The target is a flavodoxin from an unclassified Actinobaculum.

Target sequence: MTIQNSSAKTAVVFFSGKGHTREIAQRLAGEFGVEAEEIEPAEHYSDADLNYTVDDCRANRESFDPQARPALAADIPNVSGYDIVFLGYPIWWGDAAAPLRTFVESVNWAGKTVVPFCTSGGSSITRSVSTLSSLAGAGEWHRGIWIRAHASGEAIAAELKRAGL

Starting binder: SEFAALARAARRFIEEVERAAESPGARRLAREFLAEFDRILREGRSDARKRIFRLVLRLVRELGIRDPALRRRFEELIERYGFSY

Predicted structure:
């Protein structure tokens, strides 16, 4: 499905640890006829960094430290020319993955509609939307959508309709 | 509520670890974690969800849980309620 709005431009931007969110973001972007744009950390998360079963792995250390701001690569997505930004991420310990904190603080959200989406086994998006919108300090933040891993394009389109999008 | 479901699942996991403990020392340590879990619930702090996750991670580490069935239940709990890729 392609959104027909002569005055609105839509971007799909995401962070992905092991590719689960990337897969969903790419399918979502396809519904709008755009390319998904990845938020790249300056340092890639290795398998060990994402191994939540190790208490002090990087993902855990960053998640449990609310001040953590993982550095991003220099060529992160530029959303300045977009009216609607779909912002995708995995859930780490009930909240958005830590790189999202850095990204959201680096963008001027004034005048933009932000539609968060998450991939999870069942964790609610509500807390992460609250966290990210607070860090952003501006923008019109949608309540967000939860998308199951490996969801088909058809399933994603249905979720968009249910969310009024 | 999602928190209530997390709390029930976490308690059941800690109790399962206690029942599977292979020594009196391990069983006693698991009971200490259950007591700490109960304190987290009684305190009702805004960070209770995060404290439960940290408690479960510490439990698995400190008891050195290697039994595949218990490790699978731990992973199911965390991936259902806490962490995705």
């Amino acid at each position: 499905m392609t959104i027909q709005n002569s005055s609105a431009k839509t971007a799909v931007v995401f962070f992905s640890g092991k590719g689960h969110t990337r897969e969903i973001a790419q399918r979502l972007a396809g519904e709008f006829g755009v390319e998904a744009e990845e938020i790249e950390p300056a340092e890639h998360y290795s398998d060990a960094d994402l191994n939540y079963t190790v208490d002090d792995c990087r993902a855990n250390r960053e998640s449990f430290d609310p001040q953590a701001r993982p550095a991003l690569a220099a060529d992160i997505p530029n959303v300045s020319g977009y009216d609607i930004v779909f912002l995708g991420y995995p859930i780490w310990w009930g909240d958005a993955a830590a790189p999202l904190r850095t990204f959201v603080e680096s963008v001027n959200w004034a005048g933009k509609t932000v539609v968060p989406f998450c991939t999870s086994g069942g964790s609610s998006i509500t807390r992460s939307v609250s966290t990210l919108s607070s860090l952003a300090g501006a923008g019109e933040w949608h309540r967000g959508i939860w998308i199951r891993a490996h969801a088909s394009g058809e399933a994603i389109a249905a979720e968009l309709k249910r969310a009024g999008l | 509520s999602e928190f209530a479901a997390l709390a029930r699942a976490a308690r059941r996991f800690i109790e399962e670890v206690e029942r599977a403990a292979e020594s009196p020392g391990a069983r006693r340590l698991a009971r200490e974690f259950l007591a700490e879990f109960d304190r987290i619930l009684r305190e009702g702090r805004s960070d209770a969800r995060k404290r439960i996750f940290r408690l479960v991670l510490r439990l698995v580490r400190e008891l050195g849980i290697r039994d595949p069935a218990l490790r699978r239940r731990f992973e199911e709990l965390i991936e259902r309620y806490g962490f995705s890729y």

All structures and binding effects described here were computed, and none should be taken as an experimental result.

## Step 1: Positions 49 and 78

R49->K/I78->F was predicted to impair binding. Binder position 49, in helix 3, only grazed target G94 with either side chain. In helix 4, phenylalanine lay against target Y52 and W93 as isoleucine had, but binder E79 and Y85 lost their contacts with Y52. The ring may have crowded this site, although the two mutations could not be separated.

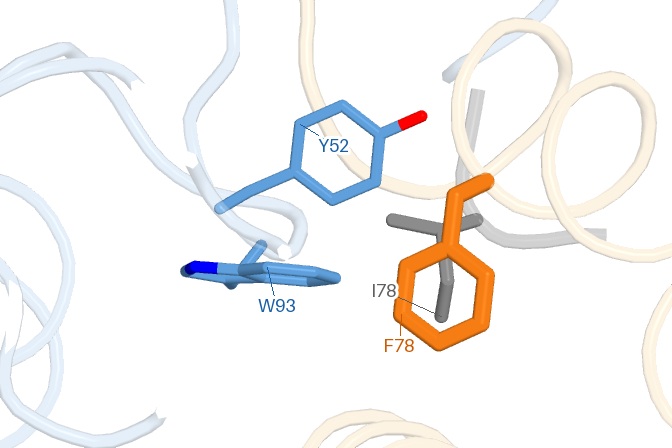
I78->F beside target Y52 and W93, with the old side chain in gray, the new one in orange and target residues in blue. Here and below, any dashes link polar atoms that lie close in one sampled model; the text counts only contacts that most of the models share.

## Step 2: Positions 53 and 61

F53->W/R61->K was predicted to improve binding and became the parent. In helix 3, F53 had packed on target W93, whereas the larger indole reached both W93 and F64. R61 had brushed target D55, and K61 found no steady partner. The wider aromatic contact plausibly outweighed the loss of binder E79's hydrogen bond to target Y52, though W53 was not tested alone.

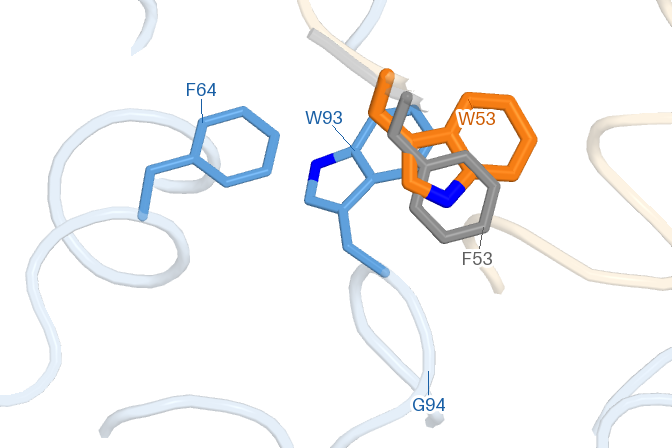
F53->W with target F64, W93 and G94.

## Step 3: Position 63

L63->A was predicted to be harmless, but brought no gain and was not kept. Neither side chain at this helix 3 position made lasting contact with the target, so trimming it removed nothing from the interface.

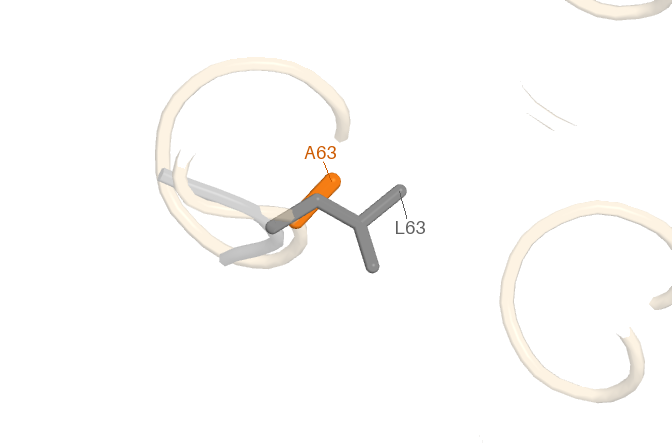
L63->A, with no target residue near enough to be drawn.

## Step 4: Positions 57 and 85

With L57->V/Y85->Q, the design was predicted to bind much more weakly. V57, in helix 3, retained target W93 and added T53, but binder W53 lost target F64. At the C-terminus, glutamine kept tyrosine's contacts with target K18 and H20 and made backbone hydrogen bonds to G17 and K18. Both mutations reduced nonpolar surface, which may have cost more than those bonds returned.

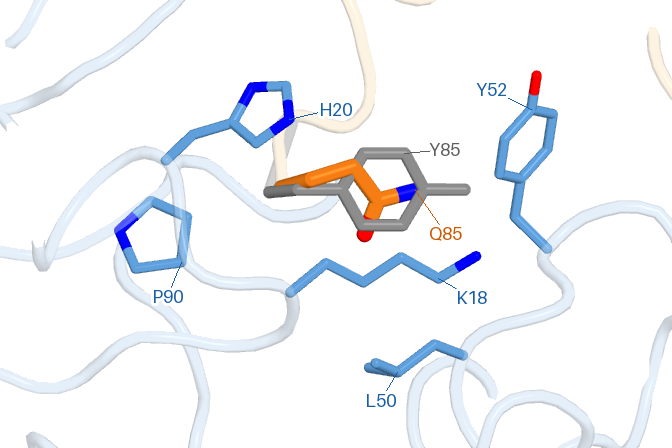
Y85->Q among target K18, H20, L50, Y52 and P90.

## Step 5: Positions 49 and 79

R49->S/E79->L was inferior to the parent by the score. Serine replaced a like-charge encounter between binder R49 and target R127 with a hydrogen bond, ordinarily a good trade. L79, in helix 4, only skimmed the target loop around G121 and G122, much as glutamate had. The contacts did not explain the decline.

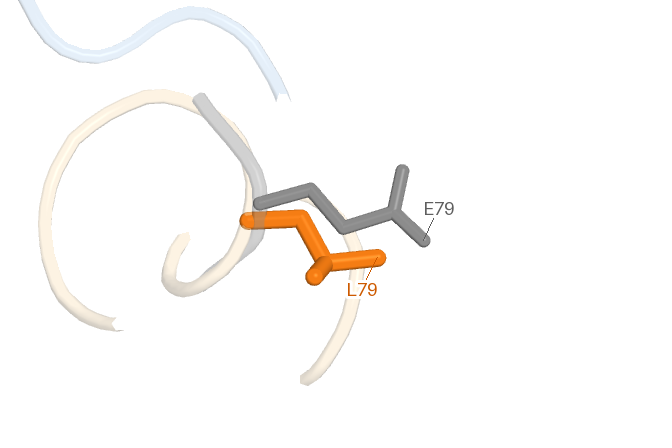
E79->L, with no target residue close enough to show.

## Step 6: Position 84

S84->D was predicted to diminish binding. In the binder's C-terminal loop, the serine hydroxyl had hydrogen-bonded to the backbone of target I91 and T119. Aspartate kept the main-chain bonds to target I91 and W92 and bonded to T119, while binder R80 lost a backbone bond to target S123. Flavodoxins normally hold their flavin among such loops, but here the likely problem was the cost of partly burying a carboxylate with no positive partner.

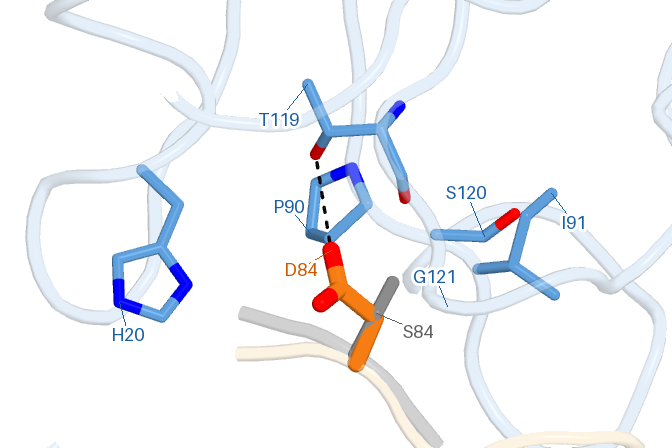
S84->D among target H20, P90, I91, T119, S120 and G121.

## Step 7: Position 78

On its own, I78->F was predicted to be very harmful. Isoleucine had sat against target Y52 and W93, whereas the variant could not be docked with confidence, leaving no new contacts to interpret. A rigid ring was probably too bulky here, which would also fit step 1.

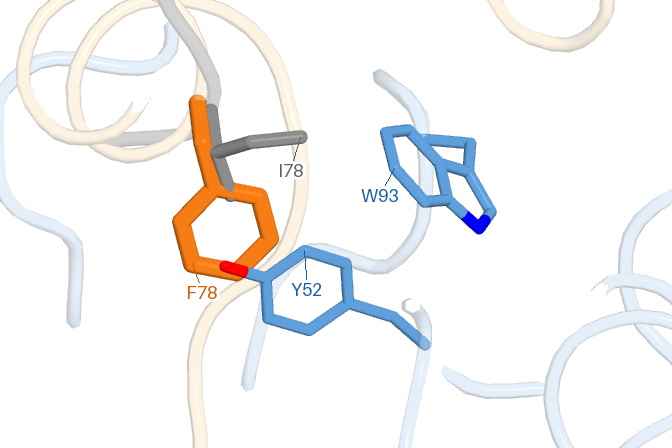
I78->F next to target Y52 and W93.

## Step 8: Positions 78 and 79

I78->V/E79->H was predicted to boost binding, and both mutations were carried forward. Valine held target Y52 and W93 with one carbon fewer, and histidine packed on target G121, which glutamate had merely grazed. Elsewhere, binder K61 formed a salt bridge with target D55, and target S123 gained a contact from binder E2 and exchanged a backbone bond from binder R80 for one from Y81. Either mutation could have let the helices settle closer.

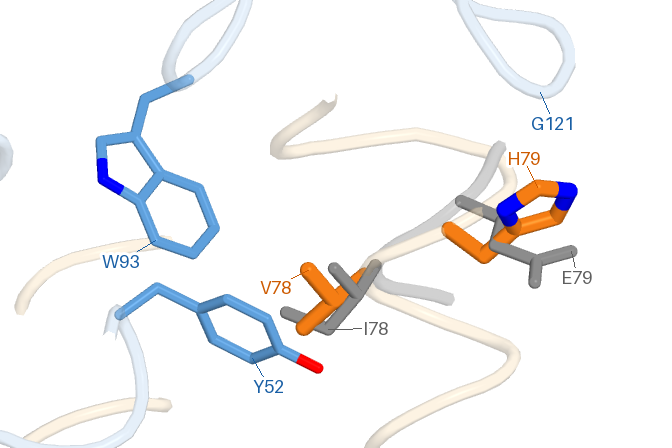
I78->V and E79->H with target Y52, W93 and G121.

## Step 9: Positions 53 and 78

W53->Y/V78->I was far inferior by the score. Y53 still touched target F64 and W93, and I78 still touched Y52 and W93. However, binder K61 lost its salt bridge to target D55, and binder K50 its hydrogen bond to the backbone of target S63. A smaller ring on helix 3 and a larger side chain on helix 4 may together have shifted the binder.

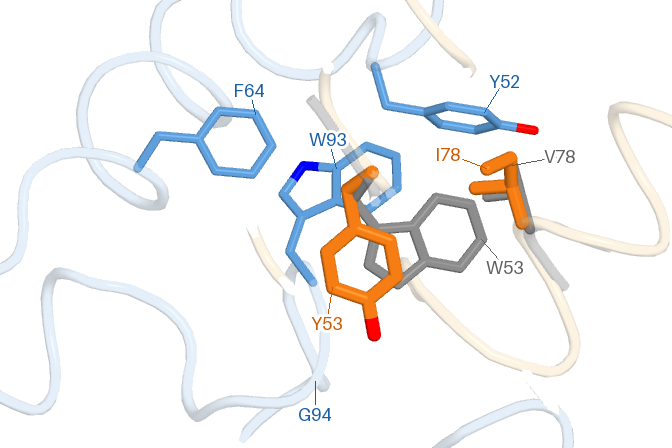
W53->Y and V78->I with target Y52, F64, W93 and G94.

## Step 10: Position 84

The S84->Y variant was predicted to bind more tightly and became the parent. Tyrosine gave up serine's side-chain hydrogen bonds but preserved the main-chain bonds to target I91 and W92. Its ring packed on target H20, P90 and T119 as well as S120, while binder Y85 let go of H20. The pocket apparently had spare room that a neutral aromatic ring could fill, without the charge that aspartate had brought.

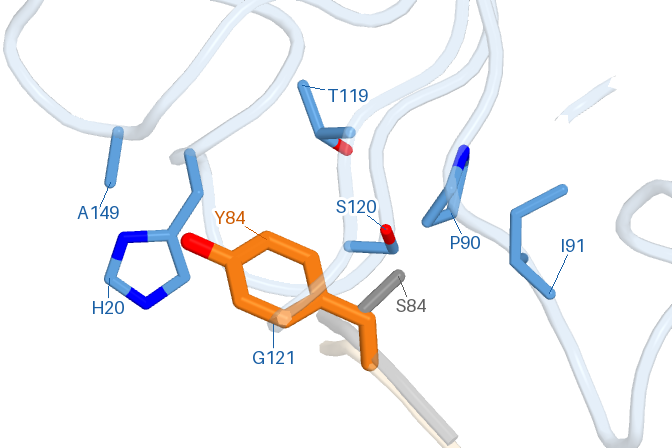
S84->Y among target H20, P90, I91, T119, S120, G121 and A149.

## Step 11: Positions 57 and 80

L57->F/R80->Y was predicted to impair binding severely. Leucine had spanned target F64 and W93; phenylalanine contacted Y52 and W93 instead, and the salt bridge from binder K61 to target D55 disappeared. Y80, in helix 4, lay along target G121 and G122 and kept backbone bonding to S123, but lacked arginine's hydrogen bond to G122. Either loss could have mattered.

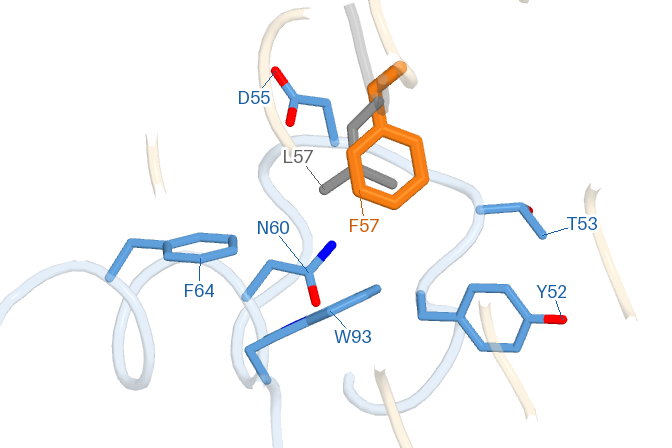
L57->F with target Y52, T53, D55, N60, F64 and W93.

## Step 12: Positions 75 and 78

E75->K/V78->D was predicted to be strongly harmful. The model found no reliable placement for this binder. In the parent's helix 4, E75 had scarcely reached target Y52, while V78 had packed on Y52 and W93. A carboxylate against those rings was the likelier cause, since it would have shed water with little compensation.

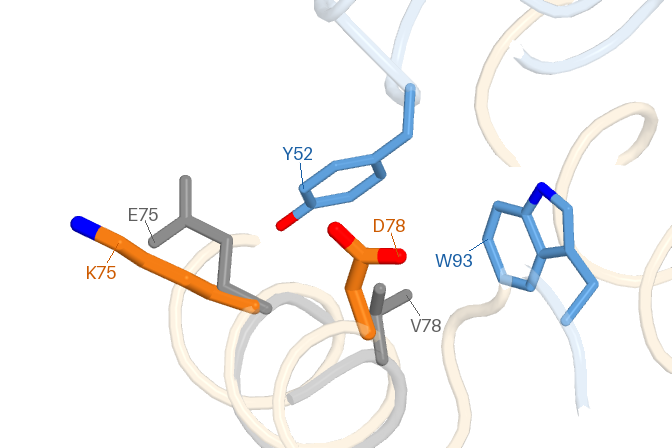
V78->D and E75->K, laid onto the parent's pose, with target Y52 and W93.

## Step 13: Positions 78 and 82

Binding was predicted to diminish sharply with V78->M/G82->W. Methionine kept target Y52 but lost W93. At the end of helix 4, W82 retained glycine's backbone bond to target W93 and packed against that residue. Helix 3 gained contacts with target T53 and D55, while binder E2, in helix 1, lost its hold on target S123 and S124. The added bulk seemed to have tilted the binder.

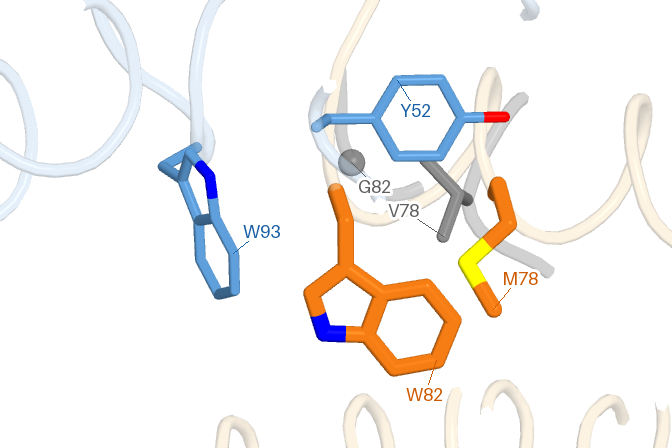
G82->W and V78->M beside target Y52 and W93.

## Step 14: Positions 54 and 61

R54->N/K61->M was predicted to bind far more weakly than the parent. R54, in helix 3, had packed on target F64, which the shorter asparagine hardly reached. Uncharged M61 could not keep lysine's salt bridge to target D55 and only brushed T53. Helix 3 thus lost two attachments at once, and both may have contributed.

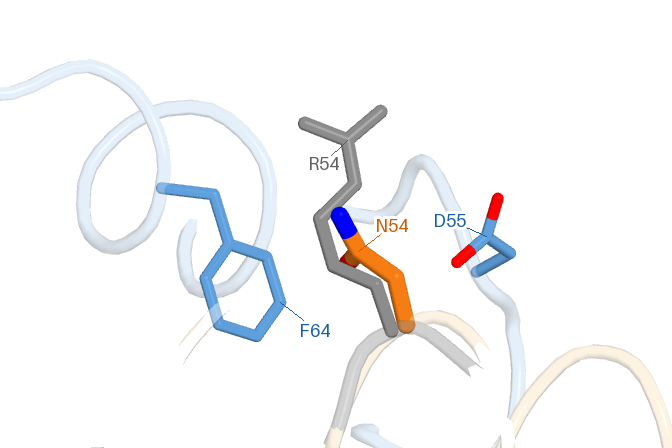
R54->N with target D55 and F64.

## Step 15: Positions 75 and 78

E75->S/V78->L was markedly inferior by the score. Serine lost glutamate's marginal contact with target Y52, and leucine kept both Y52 and W93. Binder R54 replaced K61 in the salt bridge to target D55, binder F74 left target Y52, and binder E2 stopped packing on target S123. Leucine's longer reach may have displaced its neighbours, though serine's share was unknown.

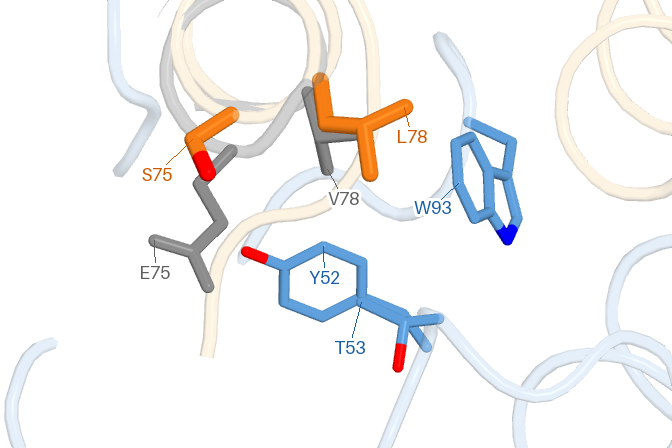
V78->L and E75->S with target Y52, T53 and W93.

## The final design

The best design came from step 10 and carried F53->W/R61->K/I78->V/E79->H/S84->Y. It was predicted to bind far more tightly than the starting binder, with a confidently modelled interface.

Final binder: SEFAALARAARRFIEEVERAAESPGARRLAREFLAEFDRILREGRSDARKRIWRLVLRLVKELGIRDPALRRRFEELVHRYGFYY

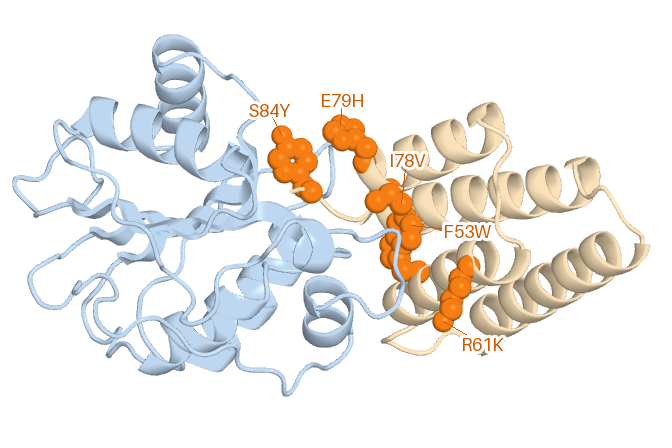
The final complex, with the target in pale blue, the binder in pale orange and the mutated side chains as orange spheres.

## What the target wanted

The predictions favored nonpolar packing on the target's aromatic residues: binder W53 and L57 on F64 and W93, and binder V78 and F83 on Y52 and W93. Position 78 did best with a small branched side chain; every variant that made it larger or charged fared worse, though only phenylalanine was tested alone.

In the binder's tail, the clearest single gain was a neutral aromatic at position 84, against target H20, P90, T119 and S120, where aspartate was disfavored. Backbone hydrogen bonds from binder residues 80 to 85 anchored this segment in the target's loops. The best design also kept glycine at 82 and tyrosine at 85.

Around the rim, the predictions favored long basic side chains, with binder R54 on target F64, K61 paired with D55 and R80 bonded to G122, alongside binder H79 on target G121 and E2 on S123 and S124. These preferences were less certain, because they rested on paired mutations or on contacts alone. Added bulk at 57 or 82 appeared only in much poorer variants, and was best avoided along with any charge against the target's aromatic rings.